The starting design is a nanobody directed at a metallo-beta-lactamase domain-containing protein from Rothia. All structures and binding effects described here are predicted by a model, and none is an experimental finding.

Target sequence: MPTINVITGPTVLIEYAGLRFLTDPTFDAPQDYDMGITVLKKTAGAPITPESVLPIDAVLLSHDTHPDNLDTSGRALLPKVGHVITTEDGEKNLQAEGLTNVTGLAPWNTFIVAKGSTEVTVTAMPALHGPNIPEIQEKAGPVIGFLLQAAGEPTVYISGDNSELHVVEEIAQRIAPVDDAILFAGAAHPIGPEFDMTMTAENTAKAAKLLGAQRVYIAHTDSWGHLGEDLQDTIQAFTREGIDHKLMNK

Starting nanobody: QVQLVESGGGLVQPGGSLRLSCAASGFTLRYYNKYWVRQAPGKGPEWLSHMDGNGDDTKYTDSVKGRFTISRDNAKNTLYLQMNSLKPDDTAVYYCVAHLFYYSPPDYWGQGTQVTVSS

Folding the sequences together gives this model.
């Protein structure tokens, strides 16, 4: 039975099959990231230090290019973990920065994380950060989600920075039902409210239903000022869909 | 191919008005954060106004608040700056800027249009 702890924003600690996984590491103190006339606000820090999560067998990094997926403290943690699994572009970028323990995966490709006799298969899952419009996708860059599988263990799906419900429909056709779903929500708006760059509350609830998830953990609903929706919005959407009893981190 | 082209600048007397246009080509302006920036002689750039991708959130620096209005026409792929009650201190080159992700440097920057306010 996995132990899943949503720490802050997209940063989730997962104990799975005797191994420890960490998603999108963000540990910076609250601060303003000054981008000229626009300010990105980190409104809360993590309740724990990056050292306190070690040891980590693998980091599951949806993508490397945004502070709300990998901030300064999170980036500094990466050389200290067993391995980093991310996009193919993320592998190249992080290697150029001197990181040696990183592997990029295309969607549906796998990496084995092993410890003793235990093996966890990590599968990169399709994801789209914003609408499937070539101009947007070129600037947003590639992102991935993850699936964790091990012999005799529940399955764990991690959406990553996926905003598009149709991507989840495709995933569900191949792998549903899943046992545990970690869904990034918050309806992020780095380019304005015309699109969401992470799932809306409504689409997060619909995604959980499509996946047939038994247990759902909501991430990416706090700690950042560019989020359009919060955890309460997400709980309300799950209630409207009749599945709020599946939420593990109300 | 990809460009922002400002127009509508010129010489105007104090108290007068001008409307600047910024025509975008080679990309879809509505998706971007949109800005007007000016640079007066001997000064650094001043970021005057911001409009988000859908146009719902607009912001202004204090020096232009109430006098300048940012707007856009998505069908024409064009950004505007209506400038009223112009002052000699508004004399500058005015640029439009498009910026998709605020984590990155601005994507596109126009060539600028000169506004001169003098009697």

Residues are numbered sequentially along each chain, without an antibody numbering scheme.

The nanobody sits mostly against target loops. Its CDR3 residues Leu100, Phe101, Tyr102 and Tyr103 cover a patch that includes the target's Leu40, His66, Pro190 and Ile191. On a neighbouring target helix, Glu135 hydrogen-bonds to the binder's Thr28 and Tyr32, while Lys139 pairs with its Asp107 and Tyr108. The binder's Tyr35, Trp47 and His50 gather around target Ile37, and its Arg30 forms a salt bridge with target Glu194.

## Candidate 1: Y102M

With Y102M in CDR3, predicted binding is much stronger. Methionine keeps the tyrosine's contacts with target Thr38, Leu40 and Pro190, reaches His226, and makes backbone hydrogen bonds to Thr38 and Pro190. The slimmer, flexible side chain probably lets the loop settle closer. This becomes the parent sequence.

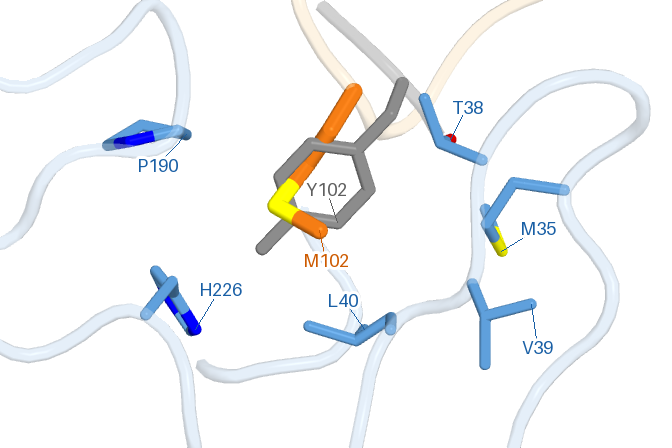
Y102M near target Thr38, Leu40, Pro190 and His226, with the old side chain gray, the new one orange and target residues blue. These views use one predicted model apiece and draw its polar contacts as dashes; the text counts only contacts that most of the models share.

## Candidate 2: Y103F/P106A

Y103F/P106A underperforms badly in silico and is dropped. In the parent's CDR3, Tyr103 lies against target Leu40, His66, Pro67 and Pro190 and hydrogen-bonds to Asp68 and His226, while Pro106 touches Ile37. The variant cannot be placed reliably. Losing the tyrosine hydroxyl or the proline's rigidity could each be responsible.

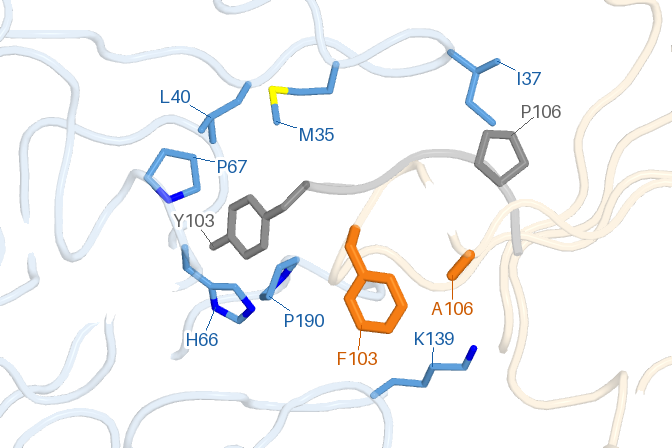
Y103F/P106A laid onto the parent's pose, near target Ile37, Leu40, His66 and Pro67.

## Candidate 3: T28L/Y31F

The modelled interaction gets much weaker with T28L/Y31F, so the parent stands. In CDR1, Leu28 still touches target Glu135 but loses the threonine's hydrogen bonds to it. Phe31 meets target Ile133, Glu135 and Phe195 just as tyrosine does. The lost bonds are the likelier cause, although neither replacement is tested alone.

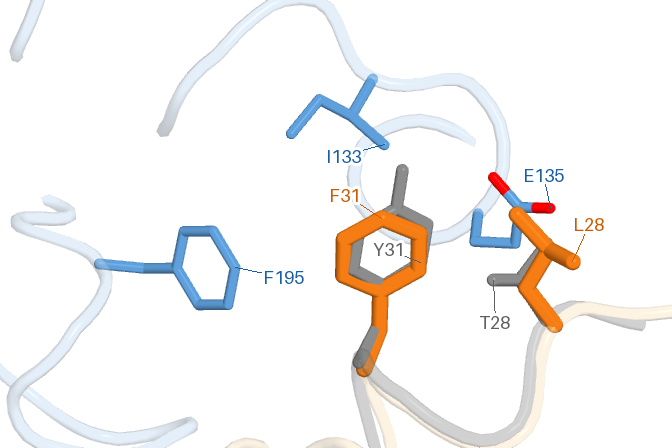
T28L/Y31F beside target Ile133, Glu135 and Phe195.

## Candidate 4: L100I

L100I is inferior by the score and is not kept. Isoleucine retains this CDR3 position's contacts with target Lys139 and Ile191 and adds Ile136, but the binder's adjacent Phe101 loses target His66. Branching close to the backbone may nudge that neighbouring ring out of place.

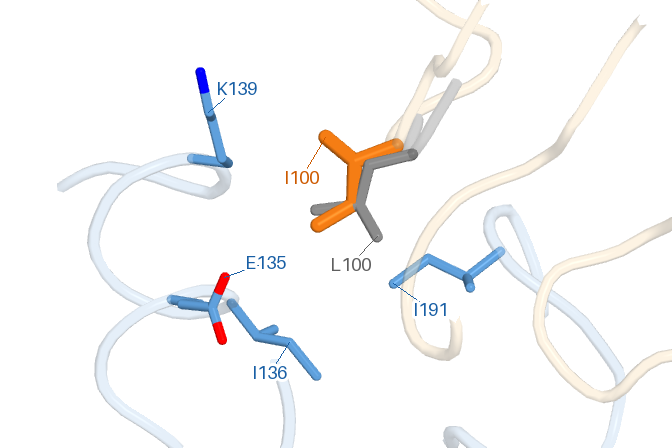
L100I among target Ile136, Lys139 and Ile191.

## Candidate 5: F101T/D107E

F101T/D107E is expected to be a far weaker binder, and the parent is retained. CDR3's Phe101 nestles among target His66, Lys139, Ala140, Pro190, Ile191 and Met197, and Asp107 forms a salt bridge with Lys139. No dependable binding position emerges for the variant. Threonine probably leaves much of the ring's space empty, though the longer acid at 107 may also contribute.

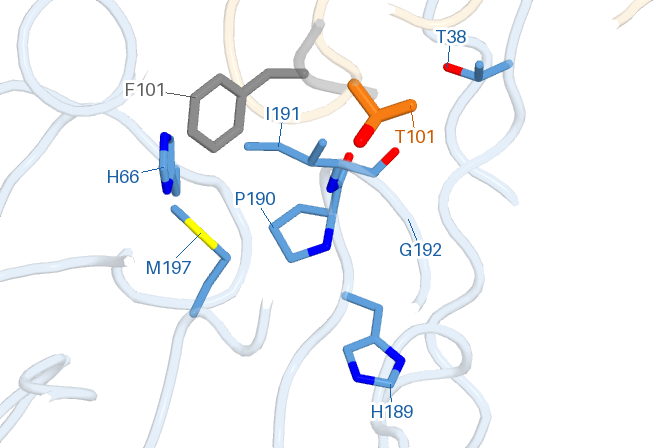
F101T laid onto the parent's pose, near target His66, Pro190, Ile191 and Met197.

## Candidate 6: Y35Q

Predicted binding is weaker with Y35Q, which is set aside. Glutamine still touches target Ile37, as the CDR1 tyrosine does, but the binder's Met102 loses its packing against target Thr38 and Leu40. The ring may help hold this target loop in a position that suits CDR3.

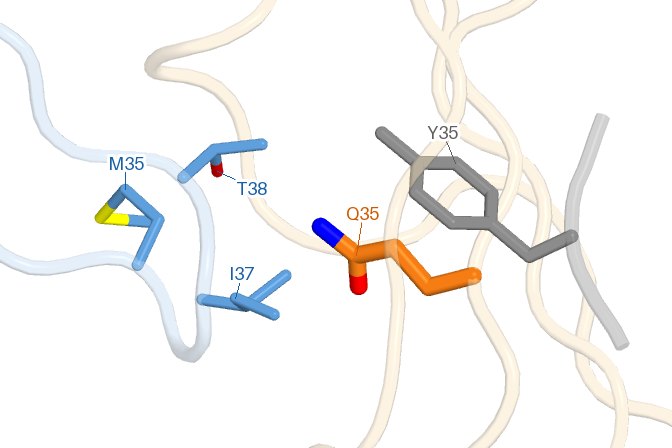
Y35Q beside target Met35, Ile37 and Thr38.

## Candidate 7: G53E

G53E performs about the same in silico, leaving the parent unchanged. The CDR2 glycine only grazes target Glu194. Glutamate reaches target Ile191, Gly192, Glu194 and Phe195 and hydrogen-bonds to the Glu194 backbone. It also brings two negative charges together, which may cancel the benefit.

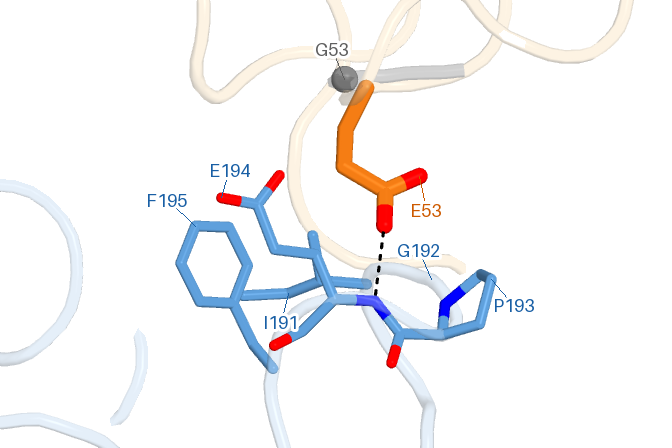
G53E beside the target loop from Ile191 to Phe195.

## Candidate 8: R30T/P106T

R30T/P106T is far inferior by the score and is discarded. Threonine cannot reproduce the salt bridge from CDR1's Arg30 to target Glu194, and the other replacement removes the CDR3 proline next to target Ile37. The variant's placement is too uncertain to show which matters.

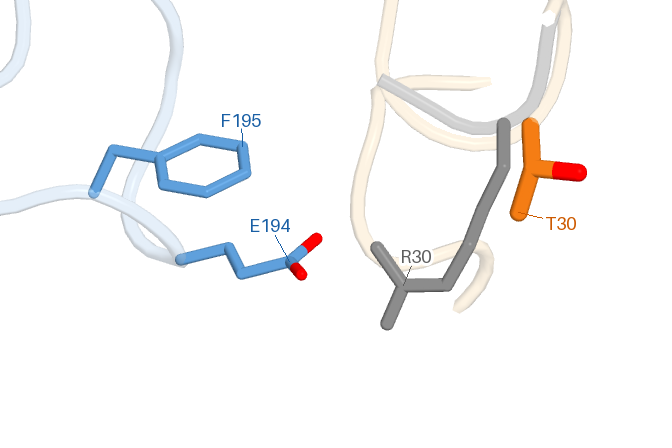
R30T laid onto the parent's pose, near target Glu194 and Phe195.

## Candidate 9: R30K/P106K

With R30K/P106K, the modelled interaction gets much weaker, and the parent stays. Lysine preserves the positive charge facing target Glu194, yet the model finds no trustworthy arrangement. Every candidate replacing the binder's Pro106 has lost its pose, which suggests that the proline shapes CDR3. Each carries a second replacement, however, so this remains an inference.

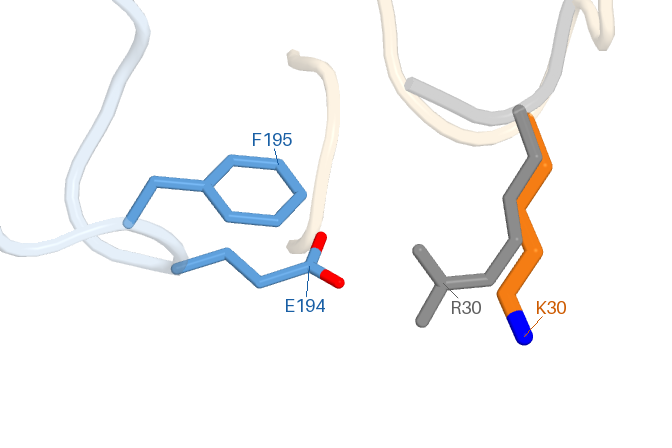
R30K laid onto the parent's pose, near target Glu194 and Phe195.

## Candidate 10: Y108N

Y108N underperforms by a wide margin in silico and is not carried forward. Tyr108, at the end of CDR3, hydrogen-bonds to target Lys139, whereas asparagine makes no lasting contact with the target. Its amide can form hydrogen bonds but probably lacks the reach.

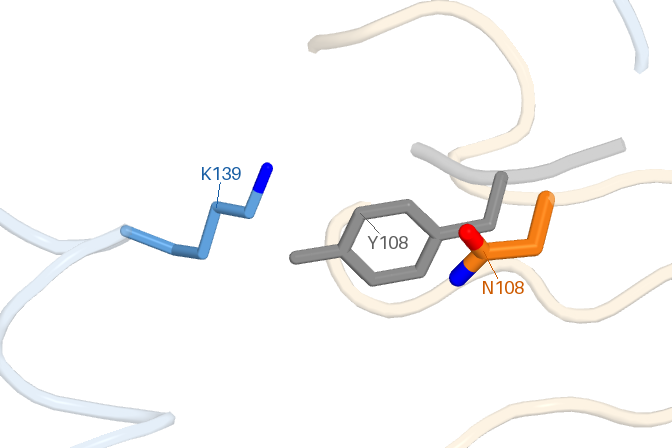
Y108N near target Lys139.

## Candidate 11: G53P

G53P is expected to be a stronger binder. Where glycine only brushes target Glu194, proline rests against Ile191. The binder's Tyr35 also gains target Met35 and Thr38, hydrogen-bonding to the latter, although Met102 gives up its bond to Thr38 and its packing against Pro190. Proline plausibly stiffens CDR2 and adds nonpolar contact without glutamate's repulsion. The parent sequence now carries Y102M/G53P.

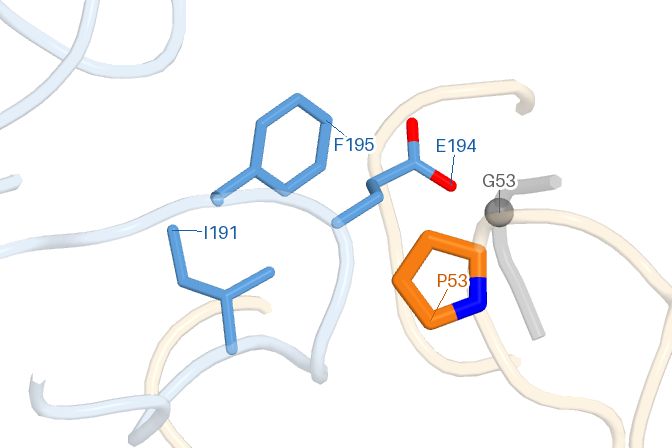
G53P near target Ile191, Glu194 and Phe195.

## Candidate 12: Y35W

Against the new parent, Y35W is inferior by the score, so tyrosine stays. Tryptophan keeps target Ile37 but loses Met35 and Thr38, including the hydrogen bond. The binder's Trp47, His50 and Lys59 also lose contacts with this loop. The larger ring seems to fit poorly, and it has no hydroxyl to offer Thr38.

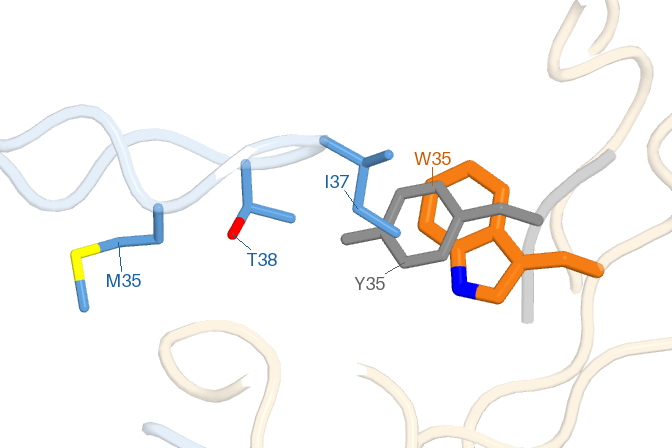
Y35W beside target Met35, Ile37 and Thr38.

## Candidate 13: Y35E

Predicted binding is much weaker with Y35E, which is also left behind. Of the tyrosine's target partners, glutamate retains only Ile37. Farther off, the binder's Thr28 and Asn54 lose backbone hydrogen bonds to target Glu135 and Glu194. A charge beside a largely nonpolar loop probably adds to the cost of losing the ring.

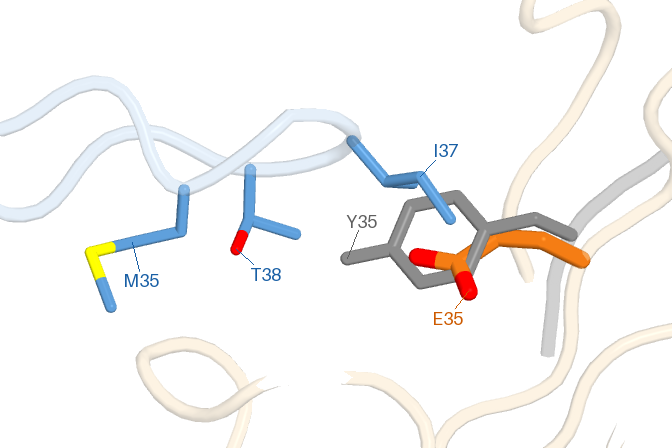
Y35E beside target Met35, Ile37 and Thr38.

## Candidate 14: D52S/H99Q

D52S/H99Q outperforms the parent in silico and takes its place. Neither aspartate nor serine at CDR2 position 52 keeps steady contact with the target, and CDR3's Gln99 touches target Met35 just as histidine does. The binder's Pro53 gains contact with target Glu194, while Arg30 loses its salt bridge there. These contacts do not explain the gain, and neither replacement can be credited alone.

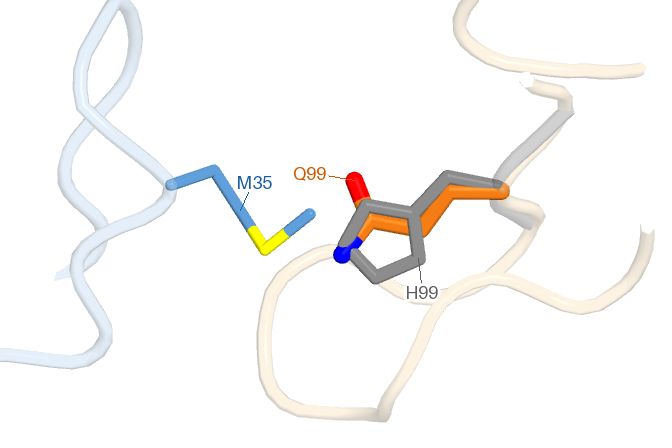
H99Q beside target Met35.

## Candidate 15: Q99L

The modelled interaction gets far weaker with Q99L, and glutamine is kept. Leucine still touches target Met35, while the binder's Trp47 loses target Ile37. The contact changes seem too modest for so large a drop. Since histidine and glutamine are both tolerated, a polar group here may support the binder's own loop structure.

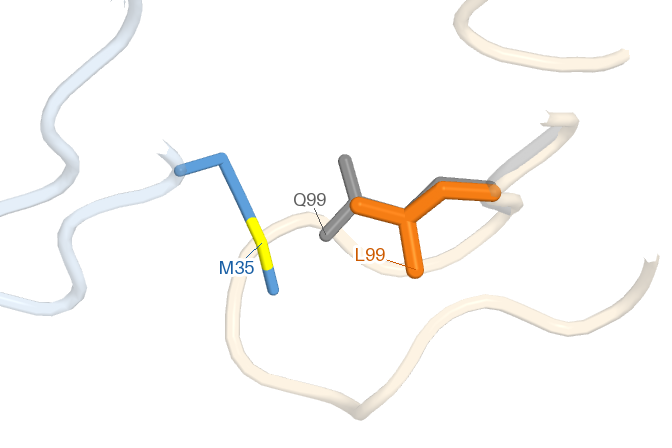
Q99L beside target Met35.

## The final design

The best design is candidate 14, carrying D52S/G53P/H99Q/Y102M. It is expected to be a much stronger binder than the starting nanobody, and its interface is modelled with confidence.

Final nanobody: QVQLVESGGGLVQPGGSLRLSCAASGFTLRYYNKYWVRQAPGKGPEWLSHMSPNGDDTKYTDSVKGRFTISRDNAKNTLYLQMNSLKPDDTAVYYCVAQLFMYSPPDYWGQGTQVTVSS

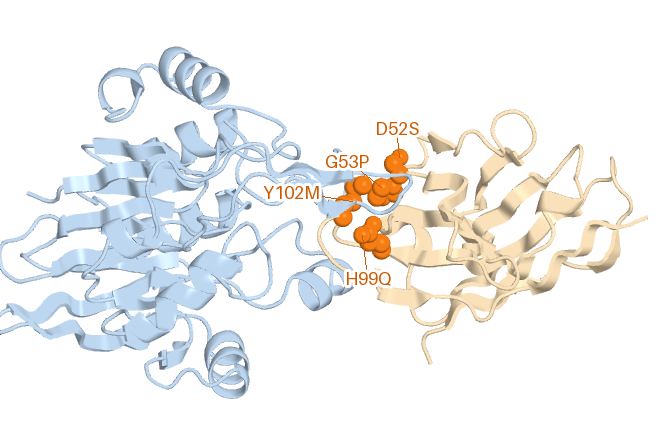
The final complex, with the target pale blue, the binder pale orange and side chains that differ from the start shown as orange spheres.

## What the target wants

The predictions favor a close-fitting CDR3 over the target's Leu40, His66, Pro190 and Ile191. That means leucine rather than isoleucine at binder position 100, and flexible methionine at 102, where the backbone can bond to Pro190. Phe101, Tyr103 and Pro106 also appear worth keeping, though each is changed only alongside another residue.

On the target helix, the predictions favor polar partners with the right reach: Tyr108 and probably Asp107 for Lys139, and probably Thr28 for Glu135. The target loop from Met35 to Thr38 is best served by tyrosine at binder position 35, with polar glutamine nearby at 99. Beside target Ile191, small, rigid proline suits binder position 53. The salt bridge to target Glu194 appears dispensable, since the best design lacks it.

The models argue against glutamine, tryptophan or especially glutamate at binder position 35, leucine at 99 and asparagine at 108. An acid at 53, next to target Glu194, brings extra contact but no predicted gain.